# Designing a minibinder for a phage integrase domain

How can a small helical protein cover a greasy patch while accommodating the charges around it? That is the problem posed by the N-terminal SAM-like domain of a phage integrase from Flavobacterium urumqiense, where methionine, leucine and aromatic side chains lie among lysines and glutamates.

Target sequence: MAWSARLIKNNSENRIAIYFEKNQDLIARIKQIAGARWSQQKTVWHIPDTIENRERFKIEPLANSLPSAEGILQIEKFKQWLRSKRYSESTISTYSEALKSFLIFYREKSVVEINNEDVIIYNNEYILKNNLSASYQNQTVNAIKLYFMTVRETKIEVKPTLILNIK

Starting binder: NEEVIEKLERLIKNRPTYEEVHDVLFDMFQVVKKFLRDSEKSGISEDDPLVKKVERLLDRIYEILMNPDEEEVKKFLKKAKKVIKEI

Predicted starting complex, target first:
Amino acid sequence: MAWSARLIKNNSENRIAIYFEKNQDLIARIKQIAGARWSQQKTVWHIPDTIENRERFKIEPLANSLPSAEGILQIEKFKQWLRSKRYSESTISTYSEALKSFLIFYREKSVVEINNEDVIIYNNEYILKNNLSASYQNQTVNAIKLYFMTVRETKIEVKPTLILNIK
Amino acid sequence: NEEVIEKLERLIKNRPTYEEVHDVLFDMFQVVKKFLRDSEKSGISEDDPLVKKVERLLDRIYEILMNPDEEEVKKFLKKAKKVIKEI
């Protein structure tokens, strides 16, 4: 693939960053996109985050989706469990938002059918593809495992080849 | 419960991976939840010293899962083995 694209924040704005090896033809094409700018700090071309640009660069519209009705109920159950343990509002928000992102990704799948392979797919197809940090990755997988242990009382096993490492 | 104790002994002797820790946390979770349910059905008080000890173990299981730290995991596995042997 000659290029890749992902969502970034630039000066508190959502932008689409386009990564590629030096290619004058691609640069010329990117410059023709309305609002295209170069970031010297990030050393990357970026364009406005619009529906048209997301389709052009195959950016998944996950941020504009909601969980299924079943998923929303599960998120509320998880929040209630966290509150029952008297965790801080910051912890509750961090863990519930990680679960929410996961259940948005699987909005077309019944929650009871989610298994170990689905967690691996989420890690590969969402977390790694969007270049989210190792810290975010660890926190997200831990939140998913905690949800399944407590609310669902179900073991989610993550294969040894998954990215987590004990600090 | 003997199988869980054997896993704990192995992980205490060796440097466990995150997934090995998670596996034993879940096994202990199941043992602990069964014990607490059985104690309640038998009319054992929530103030019973063993019940309180097991409830504290359950809270530690959640805490380790949320933030696994190598030194805290080692301390936890040793304490957990002692409690599991009591039930």

Every structure here is a computed model, and every outcome is predicted from such models, not measured. Each candidate is compared with the parent sequence, the best design up to that point. Substitutions always belong to the binder.

## L25M+F26L+F29W

What happens when three hydrophobic side chains on helix 2 change shape?

Prediction: The candidate scores far below the parent sequence. In the parent, F26 lies against target M149, E153, T154 and K155, F29 shares the first two, and L25 only grazes M149. Leucine may underfill this surface or tryptophan crowd it, but no reliable pose emerges to tell us.

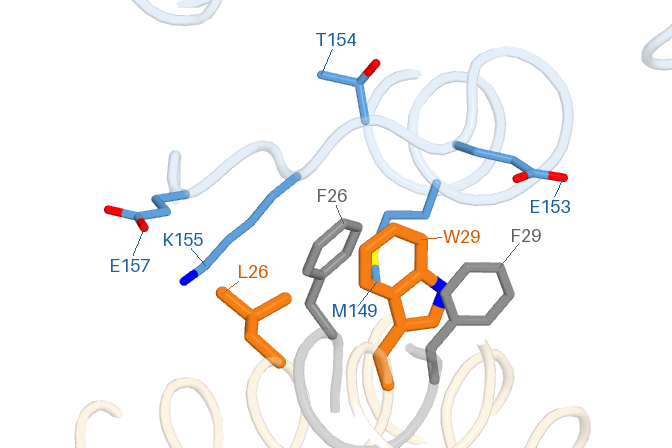
F26L+F29W near target M149, E153 and K155, with old side chains gray, new ones orange and target residues blue. Only one of the repeated predictions is pictured each time, with dashes for its possible hydrogen bonds; a bond that most other predictions lack is treated as absent in the text.

## V21P+D23E+D59E

Suppose helix 2 takes a proline while two acids grow longer?

Prediction: The modelled interface deteriorates sharply, leaving no dependable pose. The parent's D23 and D59 form salt bridges with target K155 and K85, respectively, while V21 brushes target I166. Glutamate keeps the charge but changes its reach, and proline can disrupt a helix, so either could be responsible.

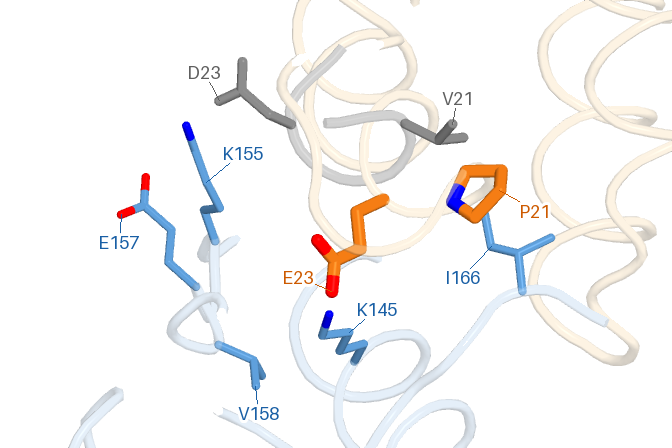
D23E+V21P overlaid on the parent's pose, near target K155, E157 and I166.

## E19R+F29Y+L65I

What follows from a reversed charge, an added hydroxyl and a shifted branch?

Prediction: This combination scores far below the parent and cannot be placed with confidence. E19 originally pairs with target K145, which arginine would be expected to repel. However, F29 and L65 both touch target M149, so altered packing may also contribute.

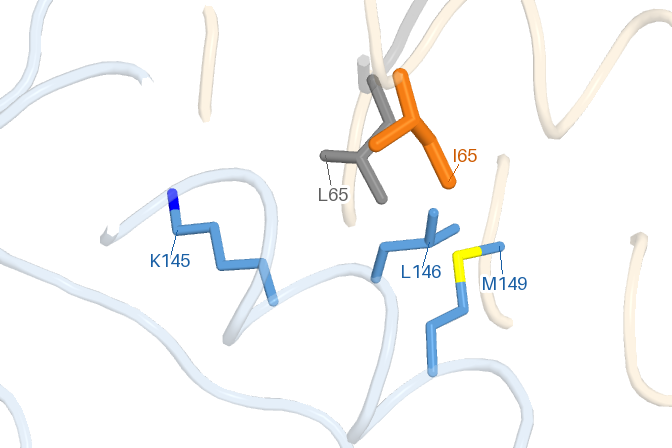
L65I beside target K145, L146 and M149.

## Y18L+F35Y+L65F

What if helix 2 loses a ring and gains a hydroxyl elsewhere, while helix 3 acquires a ring?

Prediction: The modelled interface improves greatly, and all three substitutions enter the parent sequence. F65 meets target K145, L146 and M149 just as leucine does, but its broader face may cover them better. L18 gives up tyrosine's hydrogen bond to target N142, and Y35 makes no lasting contact.

Elsewhere, H22 gains a hydrogen bond to target K145, while D27 and R37 gain salt bridges to target K155 and E153. No single substitution can claim the credit.

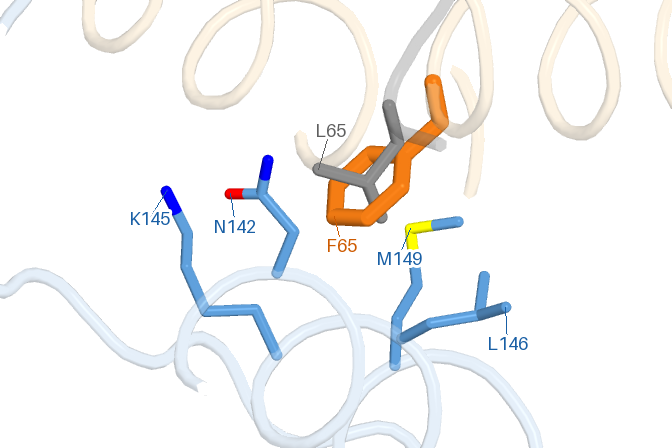
L65F among target N142, K145, L146 and M149.

## E19Y+F29H+K82E

How does the binder respond to tyrosine and histidine on helix 2, with a charge reversal on helix 4?

Prediction: It scores about level with the parent, which is retained. Y19 trades the salt bridge to target K145 and a hydrogen bond to the target V158 backbone for packing along target E157 through P160. H29 hydrogen-bonds to the backbone of target M149, and E82 stays clear of the interface. Gains plausibly offset losses.

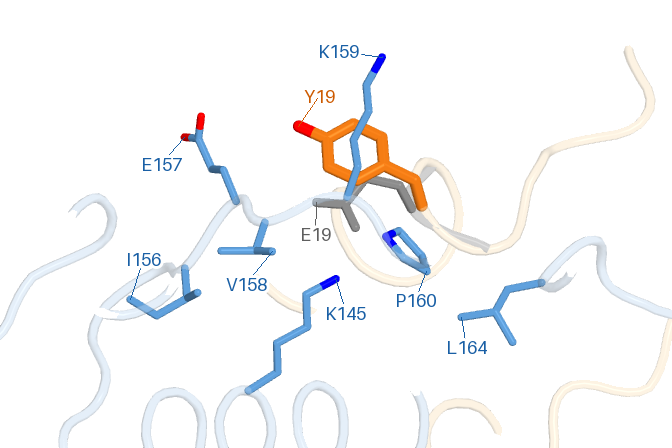
E19Y beside target K145, E157, V158, K159 and P160.

## E19R+V21I+D69T

What if two acids go and a valine grows?

Prediction: The modelled interface deteriorates severely, with no trustworthy pose. In this parent, V21 has no steady target partner and loop residue D69 only skims target K167. Suspicion therefore falls on placing arginine near target K145, although that substitution is never tested alone.

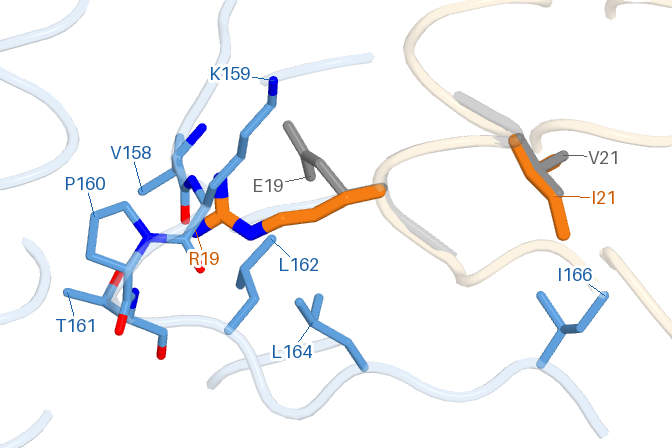
E19R+V21I overlaid on the parent's pose, near target V158, K159 and I166.

## E19Y+M28T+I84V

How does tyrosine at 19 fare alongside smaller side chains on helices 2 and 4?

Prediction: The candidate scores far below the parent. Y19 again forfeits glutamate's polar bonds, but now rests only against target K159. Positions 28 and 84 make no steady target contact before or after, so any harm from them may arise within the binder's fold.

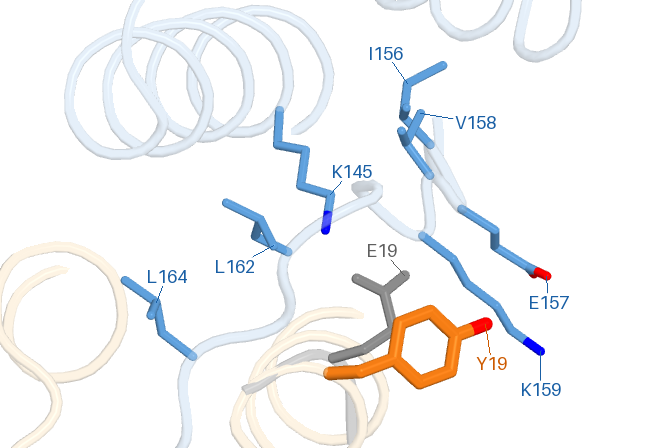
E19Y near target K145, V158 and K159.

## F29H+Q30M+K52R

What if neighbours on helix 2 trade polarity, and a helix 3 lysine becomes arginine?

Prediction: This candidate scores above the parent sequence and replaces it. H29 keeps contact with target M149 but releases target E153, against which M30 now settles. K33 takes over from R37 as that glutamate's salt-bridge partner, and R52 has no steady contact. Flexible methionine may suit the carbon stem of target E153, though the substitutions' effects cannot be separated.

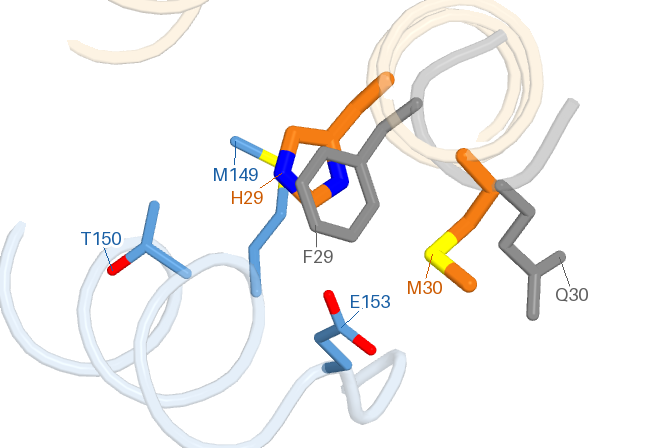
F29H+Q30M beside target M149, T150 and E153.

## V21H+N67Q+E70D

What comes of a histidine on helix 2, a longer loop amide and a shorter acid on helix 4?

Prediction: The modelled interface deteriorates. V21 now packs against target I166, whereas histidine hardly touches it. D70 loses the backbone-to-backbone hydrogen bond with target K167, and Q67 loses a glancing contact with target Y95. The modelled hold on the target's tail seems to loosen.

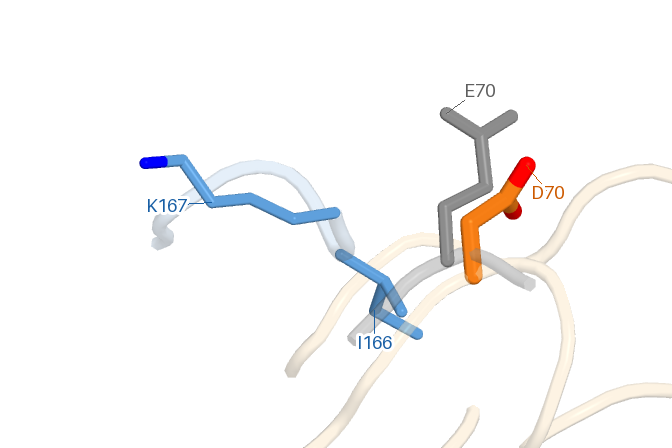
E70D beside target I166 and K167.

## L18G+H22E+K33R

Suppose helix 2 sheds a side chain, gains an acid and swaps one base for another?

Prediction: The result is essentially unchanged, and the parent stays. G18 surrenders leucine's packing against target L164 and I166. In a shifted pose, E22 forms a salt bridge with target K145 as E19 loses its own. R33 keeps the pairing with target E153 and hydrogen-bonds to the target T150 backbone. Apparently the target lysine can accept an acid from either position.

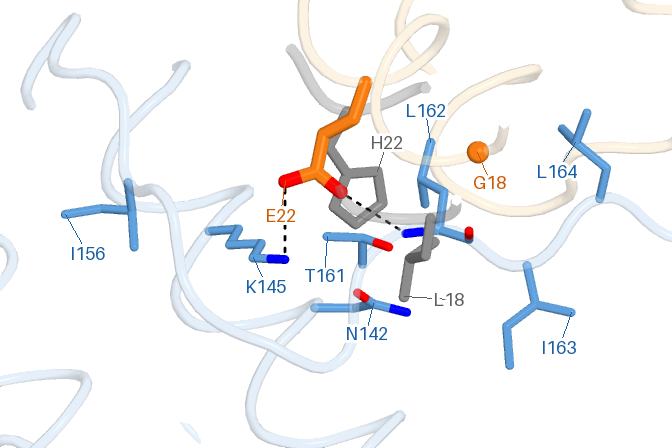
H22E+L18G near target K145, L162 and L164.

## E19Y+L25V+H29N

What if tyrosine at 19 accompanies two smaller residues on the same helix?

Prediction: The candidate scores far below the parent. Y19 touches target V158 but loses the bond to its backbone and the salt bridge to target K145. N29 still meets target M149, which V25 just brushes. Lost polar bonds may matter here, but tyrosine's earlier tie suggests that their cost depends on context.

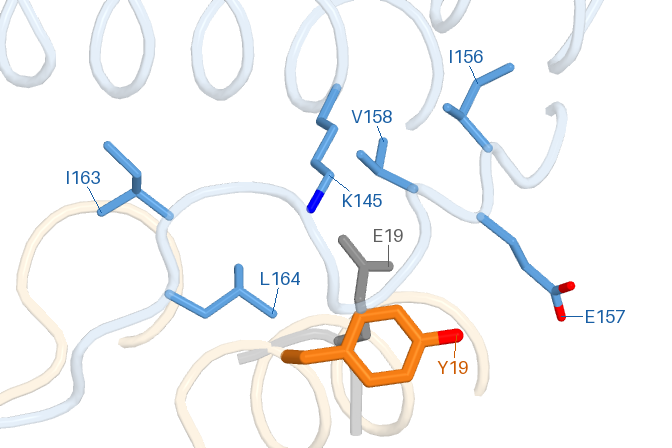
E19Y near target K145, V158 and I163.

## F26G+D27E+M66V

What happens when two hydrophobic residues shrink and an acid lengthens?

Prediction: The modelled interface deteriorates drastically, and no convincing pose remains. Glycine removes the ring covering target M149, and glutamate may disturb D27's pairing with target K155. On helix 3, M66 reaches target Y95, N142, A143 and L146, a span that valine probably cannot match.

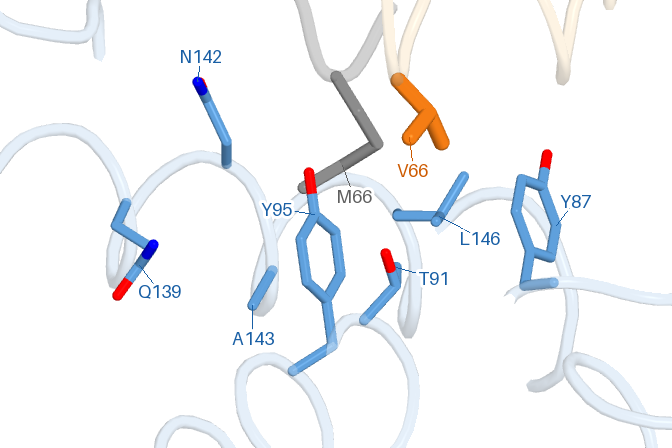
M66V among target Y95, N142, A143 and L146.

## V21E+D27I+F65Y

What if an acid moves along helix 2 while a helix 3 ring gains a hydroxyl?

Prediction: The design scores far below the parent, with its placement uncertain. Each substitution has a plausible cost. E21 brings charge toward hydrophobic target I166, I27 cannot form a salt bridge with target K155, and Y65 may bury an unpaired hydroxyl near target L146.

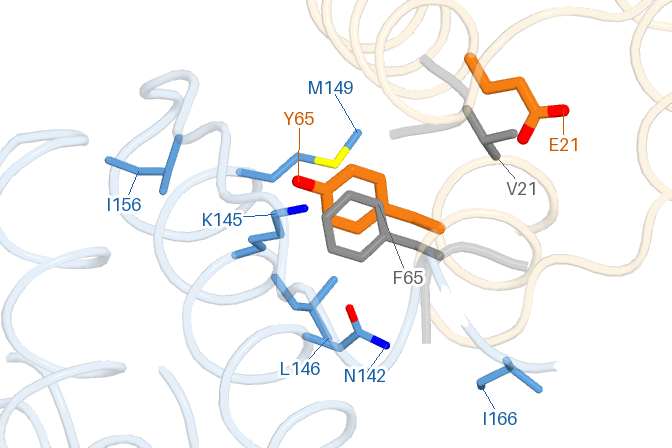
F65Y+V21E near target K145, L146, M149 and I166.

## L18Y+F26Y+M66Q

How does the binder fare when three nonpolar side chains acquire hydrogen-bonding groups?

Prediction: The modelled interface deteriorates greatly. Y18 bonds to target N142, and Y26 to the backbone of target M149, T154 and I156. Yet Q66 leaves methionine's site for target Y87, and E19 loses contact with target V158 and I163. The added hydrogen bonds apparently fail to repay the lost packing.

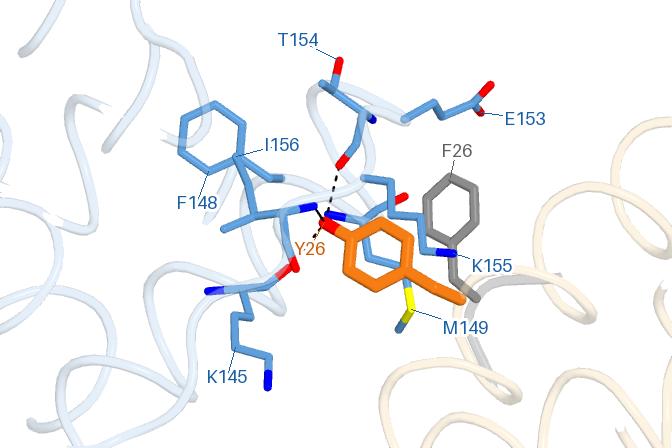
F26Y beside target M149, T154, K155 and I156.

## L18I+F26L+K33R

What if three helix 2 substitutions each preserve hydrophobicity or charge?

Prediction: This candidate scores far below the parent and yields no reliable pose. A previous candidate ties despite carrying R33 and losing L18's packing against target L164 and I166. That points tentatively to F26L, whose smaller side chain may not stretch from target M149 to K155.

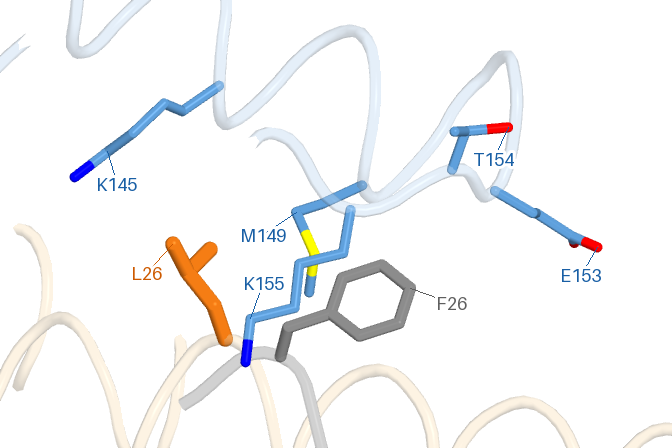
F26L beside target M149, E153, T154 and K155.

## What does this target want?

The best design carries Y18L+F35Y+L65F and F29H+Q30M+K52R. It scores far above the start, with a confidently predicted interface.

Final sequence: NEEVIEKLERLIKNRPTLEEVHDVLFDMHMVVKKYLRDSEKSGISEDDPLVRKVERLLDRIYEIFMNPDEEEVKKFLKKAKKVIKEI

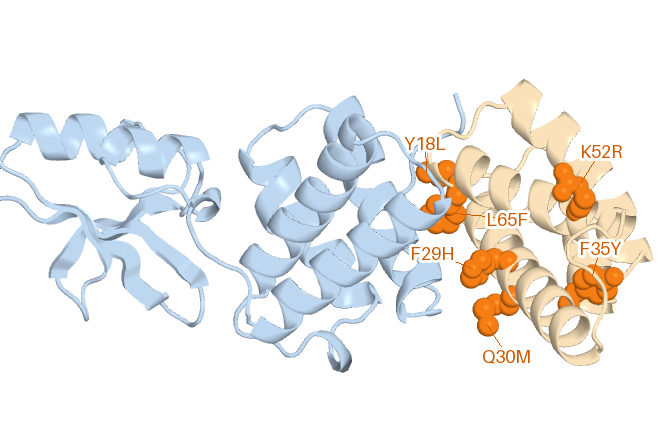
The final complex, with the target pale blue, the binder pale orange and side chains that differ from the start as orange spheres.

The predictions favor a hydrophobic centre built from helices 2 and 3. Aromatic F26, Y62 and F65 surround target M149, flexible M66 reaches between target Y95 and L146, and aliphatic L18 and V21 meet the target's tail.

Around that centre, they favor complementary charges: an acid at 19, or perhaps 22, for target K145, D23 and D27 for target K155, D59 for target K85, and a base at 33 for target E153, with H29 and M30 packing nearby.

Because substitutions come in groups, the warnings are inferences. The predictions argue against replacing F26, shortening M66 or making it polar, adding a hydroxyl at 65, placing arginine at 19, or putting proline or polar residues at 21.